# Nanobody design against a gammaproteobacterial glutaredoxin family protein

The target was a glutaredoxin family protein from Gammaproteobacteria.

Target sequence: MAAAALQLFSRRGCHLCEDFERALQAWLEVHAPGLALEVIDIDGDEDLRKRYNADVPLLMLGDRLVLQYFFESDRMAQVVRQHV

Starting nanobody, numbered sequentially along the chain: EVQLVESGGGLVQPGGSLRLSCAASGRTSYIISMAWFRQAPGQEREFVAGINRIGGTILYADSVRGRFTNSRDNSKNTLYLQMNSLRAEDTAVYYCAASEYLAKTEEDYESYIDYWGQGTLVTVSS

Predicted structure:
Amino acid sequence: MAAAALQLFSRRGCHLCEDFERALQAWLEVHAPGLALEVIDIDGDEDLRKRYNADVPLLMLGDRLVLQYFFESDRMAQVVRQHV
Amino acid sequence: EVQLVESGGGLVQPGGSLRLSCAASGRTSYIISMAWFRQAPGQEREFVAGINRIGGTILYADSVRGRFTNSRDNSKNTLYLQMNSLRAEDTAVYYCAASEYLAKTEEDYESYIDYWGQGTLVTVSS
Repeated sequence: MAAAALQLFSRRGCHLCEDFERALQAWLEVHAPGLALEVIDIDGDEDLRKRYNADVPLLMLGDRLVLQYFFESDRMAQVVRQHV
Repeated sequence: EVQLVESGGGLVQPGGSLRLSCAASGRTSYIISMAWFRQAPGQEREFVAGINRIGGTILYADSVRGRFTNSRDNSKNTLYLQMNSLRAEDTAVYYCAASEYLAKTEEDYESYIDYWGQGTLVTVSS
């Protein structure tokens, strides 16, 4: 069974989301290149849009809240260490 | 690290009301679920009500649905439990709880708690 993947809930045209995703991808490439990332466009699903409208960018690992709004490398490292 | 402090417990007659408060402090930005649990003498601690900051879900145990209202003041990191139509069987120590995990079911709340308060005693007696 594969390890849980990171899910980034995001929205196109959202500058915070774009900045967050860029920082996250750069961090993963250096520190955890084997850890999968799924980017989920909340506007592609009415239920997701209603549920997460004001909450993006939102990074989850399974049911765990990792980060919201702004990327933080220390928290990211902490969560990845605990997961591996 | 997160600290949870409950208040509002006390002695009340059957049919009465109380409002419990839980103030959260510390690194609360990673907290997504908050809940109330209770423990009566000689009993295991049981889930009462839960609320998620993200996704907007509120869940109640069957024994309190319709009588208790769980709510949250995001600006103050404070969780409230309004308890109405109180019964003797509601007598317990009530605990505030918090989690970094999104809880969707009563089982999730029972499994996912990362932080506990010290508790506040509610006594329902005539």

The structures and binding effects described here are a prediction model's presumably reasonable guesses, and none was measured.

## CDR1 at target Leu65

The first variant, Ile32Ala, shortened a CDR1 side chain that rested against target Leu65. It was predicted to bind better and became the working design. Alanine still touched Leu65, and binder Leu102 gained contact with target Met60, although binder Tyr112 lost its hydrogen bond to target Asp63. The smaller side chain probably let neighboring residues settle onto this hydrophobic patch.

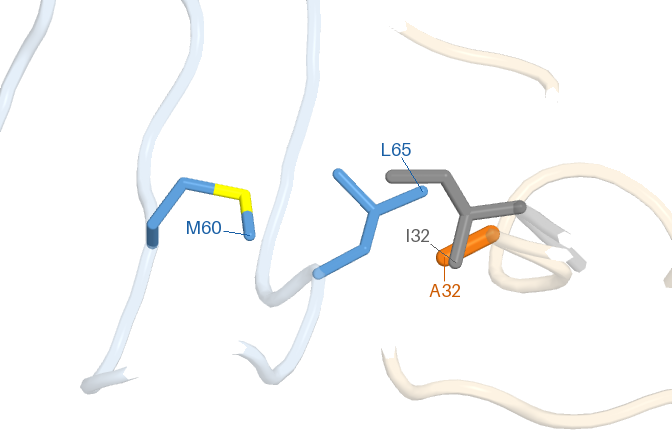
Ile32Ala beside target Met60 and Leu65, with the old side chain in gray, the new one in orange and target residues in blue. Dashes in these pictures mark polar contacts in a single prediction; a bond that most other predictions lack is treated as absent in the text.

Ala32Gly removed the remaining methyl group from its place against target Leu65. This ranked far worse, and alanine stayed. Glycine hardly reached Leu65, suggesting that the position needed some nonpolar bulk, and it may also have loosened the loop.

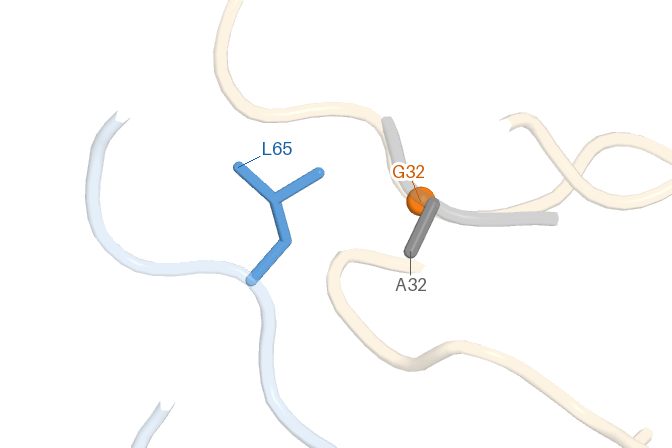
Ala32Gly with target Leu65.

## The CDR3 and CDR2 contact surfaces

In CDR3, Tyr101Gln replaced a ring that lay against target Asp63 and Arg64. The variant was inferior by the score. Glutamine touched both residues too, but a flexible amide probably covered them less well than a broad, rigid ring.

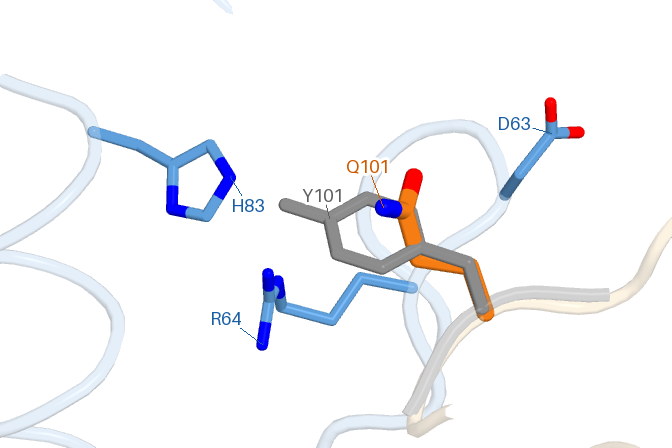
Tyr101Gln with target Asp63, Arg64 and His83.

Ile54Lys put a positive charge in CDR2, where isoleucine had contacted target Tyr52, Asp55 and Leu58. Predicted binding was far worse. The model could not place the nanobody with confidence, so no new contacts could be assigned. A long, charged side chain was plausibly a poor fit for this largely hydrophobic site, despite the nearby aspartate.

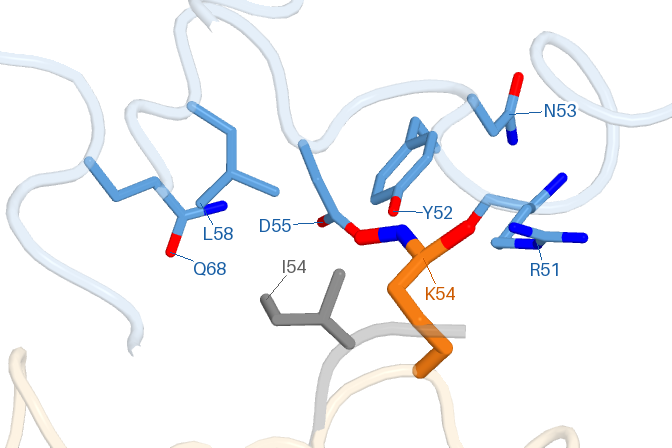
Ile54Lys amid target residues including Tyr52, Asp55 and Leu58.

## CDR1 at target Glu72 and Arg75

Binder Tyr30 hydrogen-bonded to target Glu72 and leaned on target Arg75. Substituting it in Tyr30Gln was computed to be unfavorable. Glutamine kept the Arg75 contact but lost the hydrogen bond, perhaps because it lacked tyrosine's reach.

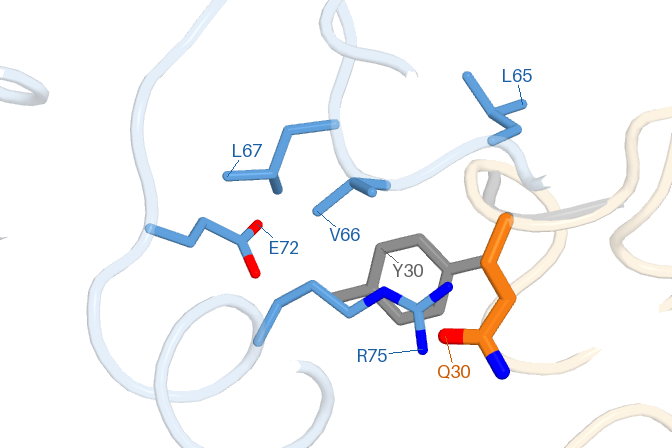
Tyr30Gln near target Glu72 and Arg75.

Tyr30His offered a smaller aromatic ring in place of the tyrosine that spanned those two target residues. It ranked worse than the working design. Histidine likewise touched Arg75 without bonding to Glu72, so a ring with polar atoms was apparently not enough.

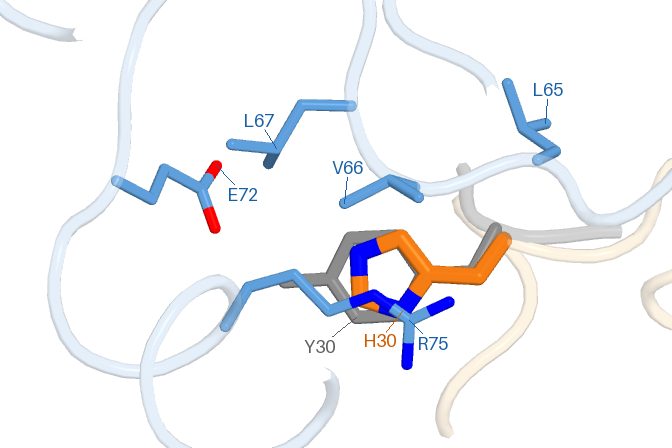
Tyr30His near target Glu72 and Arg75.

## CDR3 away from the target and at Met60

Asp108Ser removed a negative charge from a CDR3 position that had no consistent contact with the target. The variant was superior by the score and became the working design, now carrying Ala32 and Ser108. Serine made no lasting contact either, so direct interactions did not explain the gain. An effect on loop shape or overall charge was possible.

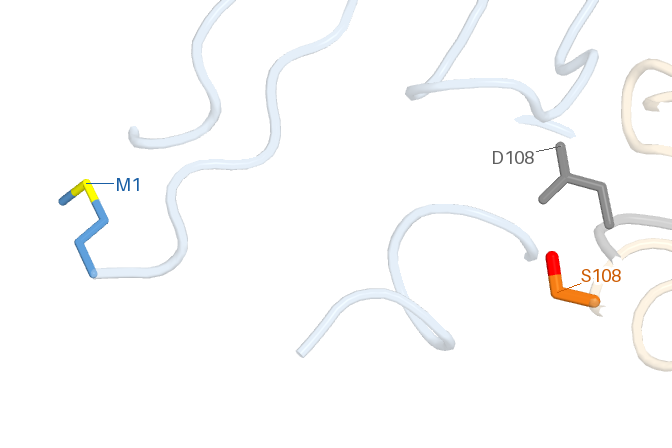
Asp108Ser, shown with target Met1.

Leu102His altered a residue whose side chain met target Met60 and whose backbone hydrogen-bonded to the backbone of target Asp63. It was predicted to bind far worse. Histidine preserved both interactions, but binder Ile54 lost a contact it had in the working design with target Leu65. A polar, flat ring probably suited the methionine less well and disturbed the packing nearby.

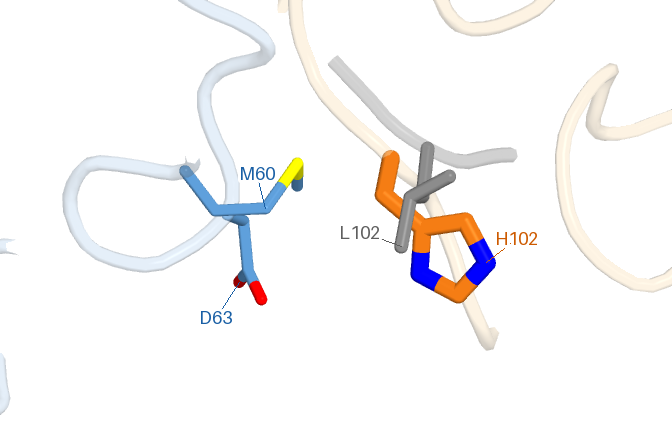
Leu102His with target Met60 and Asp63.

## CDR2 between target Arg51 and Gln68

Gly55Val added a branched side chain where the binder's backbone had hydrogen-bonded to target Asp55. The substitution was computed to be strongly unfavorable. Valine touched target Arg51, but the hydrogen bond disappeared, as did a salt bridge that the working design made between binder Lys104 and target Asp63. The loop may have needed glycine's small size or backbone freedom to approach closely.

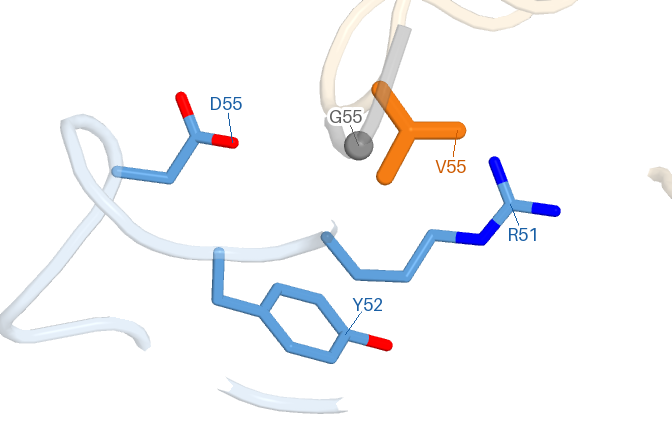
Gly55Val with target Arg51, Tyr52 and Asp55.

Arg53Tyr exchanged the binder arginine that hydrogen-bonded to target Gln68 for an aromatic residue. It ranked worse. Tyrosine found no stable partner on the target, and the salt bridge from binder Lys104 to target Asp63 was again lost. Arginine's long, flexible hydrogen-bond donor seemed better able to reach the glutamine.

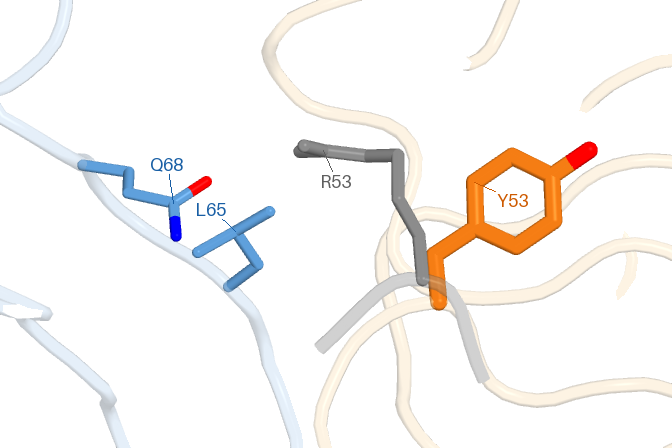
Arg53Tyr with target Leu65 and Gln68.

Ile54Leu swapped isomers at a position that, in the working design, now nestled against target Tyr52, Leu58 and Leu65. By the score it was far inferior. Leucine retained those contacts and also touched target Asp55, so lost contacts could not account for the drop. Together with the lysine result, this suggested that the site depended on isoleucine's particular branched shape as well as its hydrophobicity.

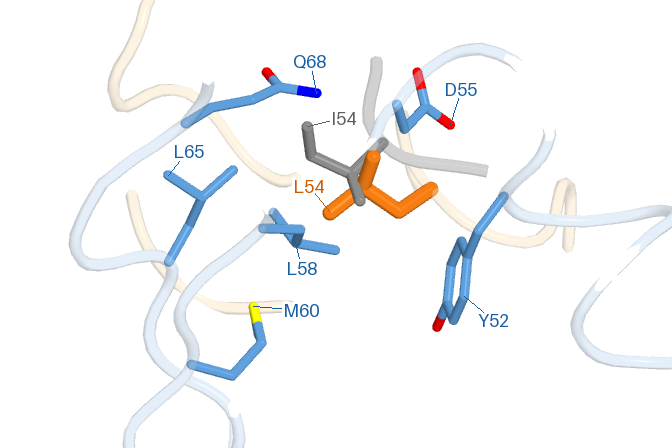
Ile54Leu among target residues including Tyr52, Asp55, Leu58 and Leu65.

## CDR1 and CDR3 along target Met60 to Arg75

Tyr30Ile placed a purely hydrophobic side chain where tyrosine had bonded to target Glu72 and contacted target Arg75. Binding was predicted to be worse. Isoleucine touched Arg75 but could not make the hydrogen bond. Binder Arg27 formed a salt bridge with Glu72 instead, which apparently did not compensate.

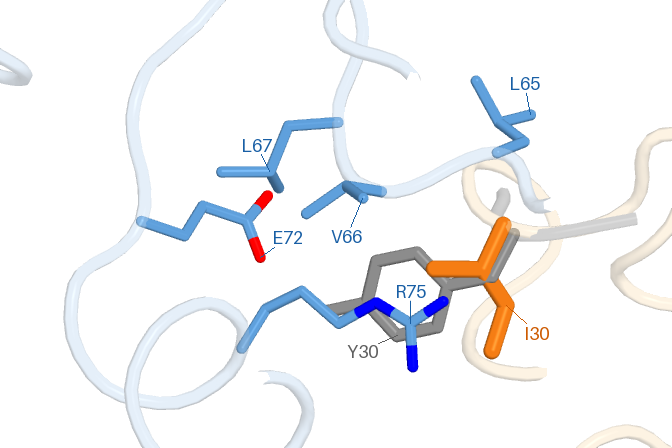
Tyr30Ile near target Glu72 and Arg75.

Tyr30Asp introduced a negative charge at the same tyrosine, next to target Glu72 and Arg75. This too was computed to be unfavorable. Aspartate contacted Arg75 and formed a salt bridge with it, while binder Arg27 again paired with Glu72. Every replacement at position 30 had lost the hydrogen bond to Glu72, which pointed to tyrosine's combination of ring and distant hydroxyl as the useful feature.

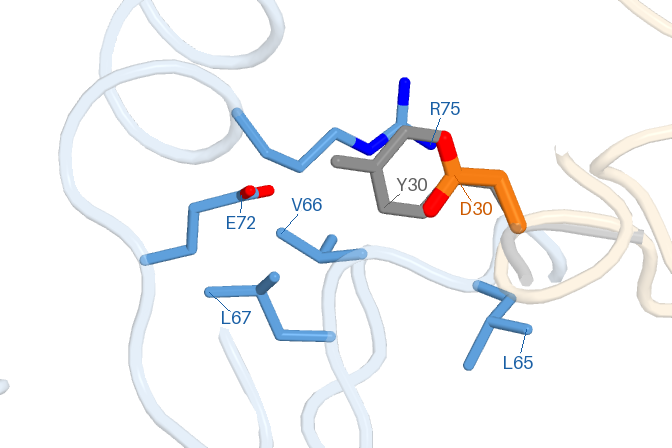
Tyr30Asp near target Glu72 and Arg75.

Tyr101Lys put a long, positive side chain in place of the ring against target Asp63 and Arg64. The variant ranked worse. Lysine touched both but gained no salt bridge with Asp63. Like glutamine, it probably could not match the ring's flat surface.

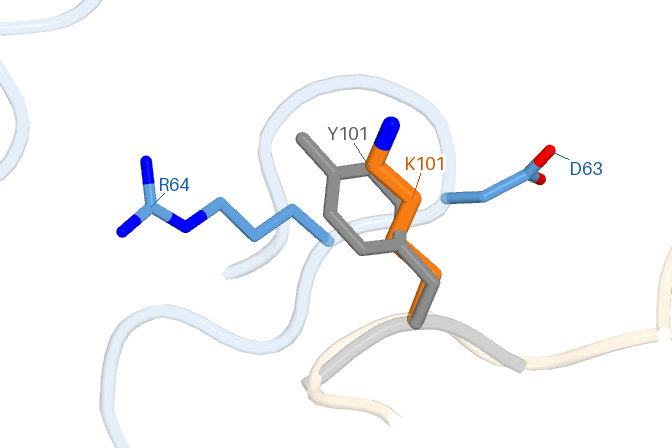
Tyr101Lys with target Asp63 and Arg64.

Ala32Ile restored the starting residue where alanine contacted target Leu65, this time with Ser108 present. It was predicted to bind far worse. Isoleucine touched target Met60 as well as Leu65, but binder Ile54 lost Leu65 and binder Leu102 lost Met60. This supported the inference that a bulky residue at position 32 crowded its neighbors off the patch.

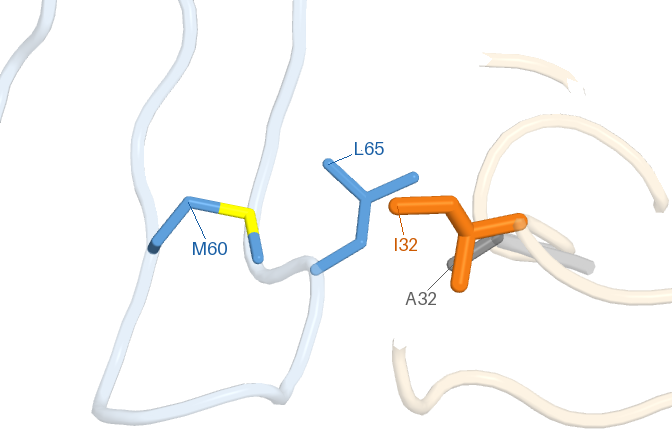
Ala32Ile with target Met60 and Leu65.

Tyr101Asp brought a short acidic group to the spot where tyrosine covered target Asp63 and Arg64. It was inferior by the score. Aspartate kept both contacts and added a salt bridge to Arg64 and a hydrogen bond to that residue's backbone. These polar interactions, which must compete with water, seemingly did not repay the loss of the ring.

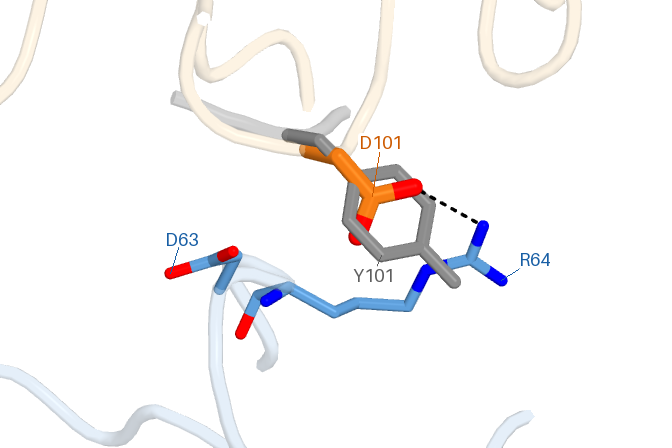
Tyr101Asp with target Asp63 and Arg64.

Tyr101Gly stripped away the whole side chain that lay against target Asp63 and Arg64. The computed effect was unfavorable. Glycine only grazed the pair. Neutral, positive, negative and absent side chains had all ranked below tyrosine, consistent with a role for its aromatic surface.

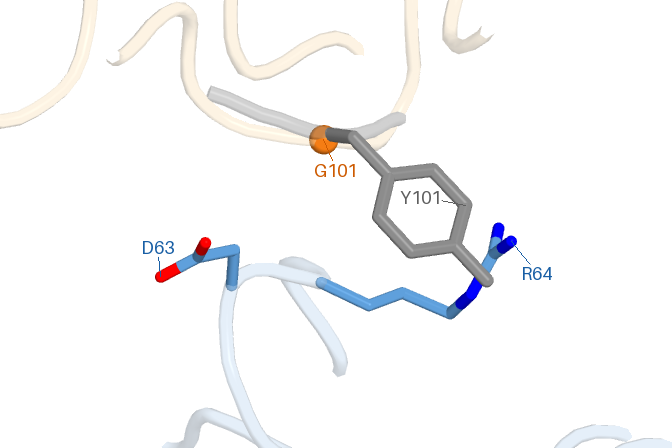
Tyr101Gly with target Asp63 and Arg64.

## CDR2 at target Asp55

Gly55Asn placed a polar side chain on the binder residue whose backbone bonded to target Asp55. It ranked far worse. Asparagine touched target Arg51 and lost the hydrogen bond, as valine had. Binder Arg53 also lost its bond to target Gln68, and binder Lys104 its salt bridge to target Asp63. Asparagine often tolerates glycine-like backbone angles, so lack of room was perhaps the more likely problem.

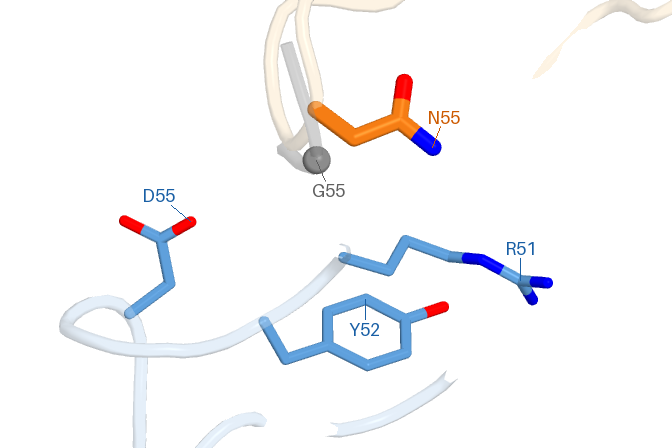
Gly55Asn with target Arg51, Tyr52 and Asp55.

## The interface as a whole

The best design carried Ile32Ala and Asp108Ser. It ranked far better than the starting nanobody, and its interface was predicted with confidence.

Final sequence: EVQLVESGGGLVQPGGSLRLSCAASGRTSYIASMAWFRQAPGQEREFVAGINRIGGTILYADSVRGRFTNSRDNSKNTLYLQMNSLRAEDTAVYYCAASEYLAKTEESYESYIDYWGQGTLVTVSS

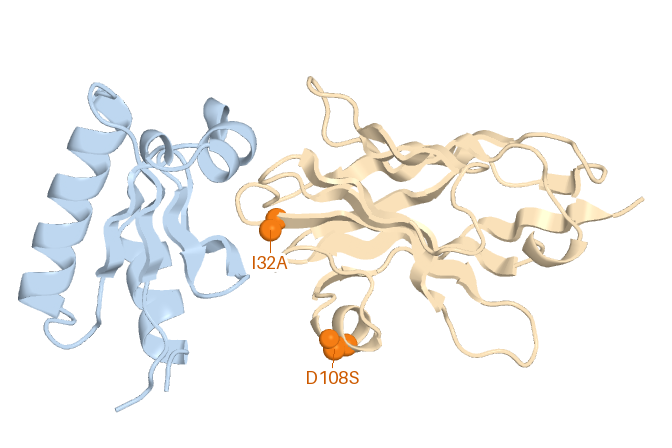
The final complex, with the target in pale blue, the binder in pale orange and the side chains that differ from the start as orange spheres.

The predictions favored a closely fitted hydrophobic center over target Tyr52, Leu58, Met60 and Leu65. On the binder, this meant isoleucine at position 54, leucine at 102 and alanine at 32, which was large enough to touch Leu65 and apparently small enough to leave room for the others.

Around that center, they favored Tyr30 reaching target Glu72 and Arg75, Tyr101 covering target Asp63 and Arg64, Arg53 bonding to target Gln68, and Gly55 presenting its backbone to target Asp55. Binder Glu100 formed salt bridges with target Arg64 and Arg75 and a backbone hydrogen bond with target Leu65, and binder Lys104 paired with target Asp63. Neither was substituted, so their importance remained untested. Serine was preferred to aspartate at binder position 108, without a clear structural reason.

The largest predicted penalties came from changing the size, shape or polarity of the central hydrophobic residues, or from adding a side chain at binder position 55. The predictions also argued against giving up either interface tyrosine, even in exchange for a new salt bridge.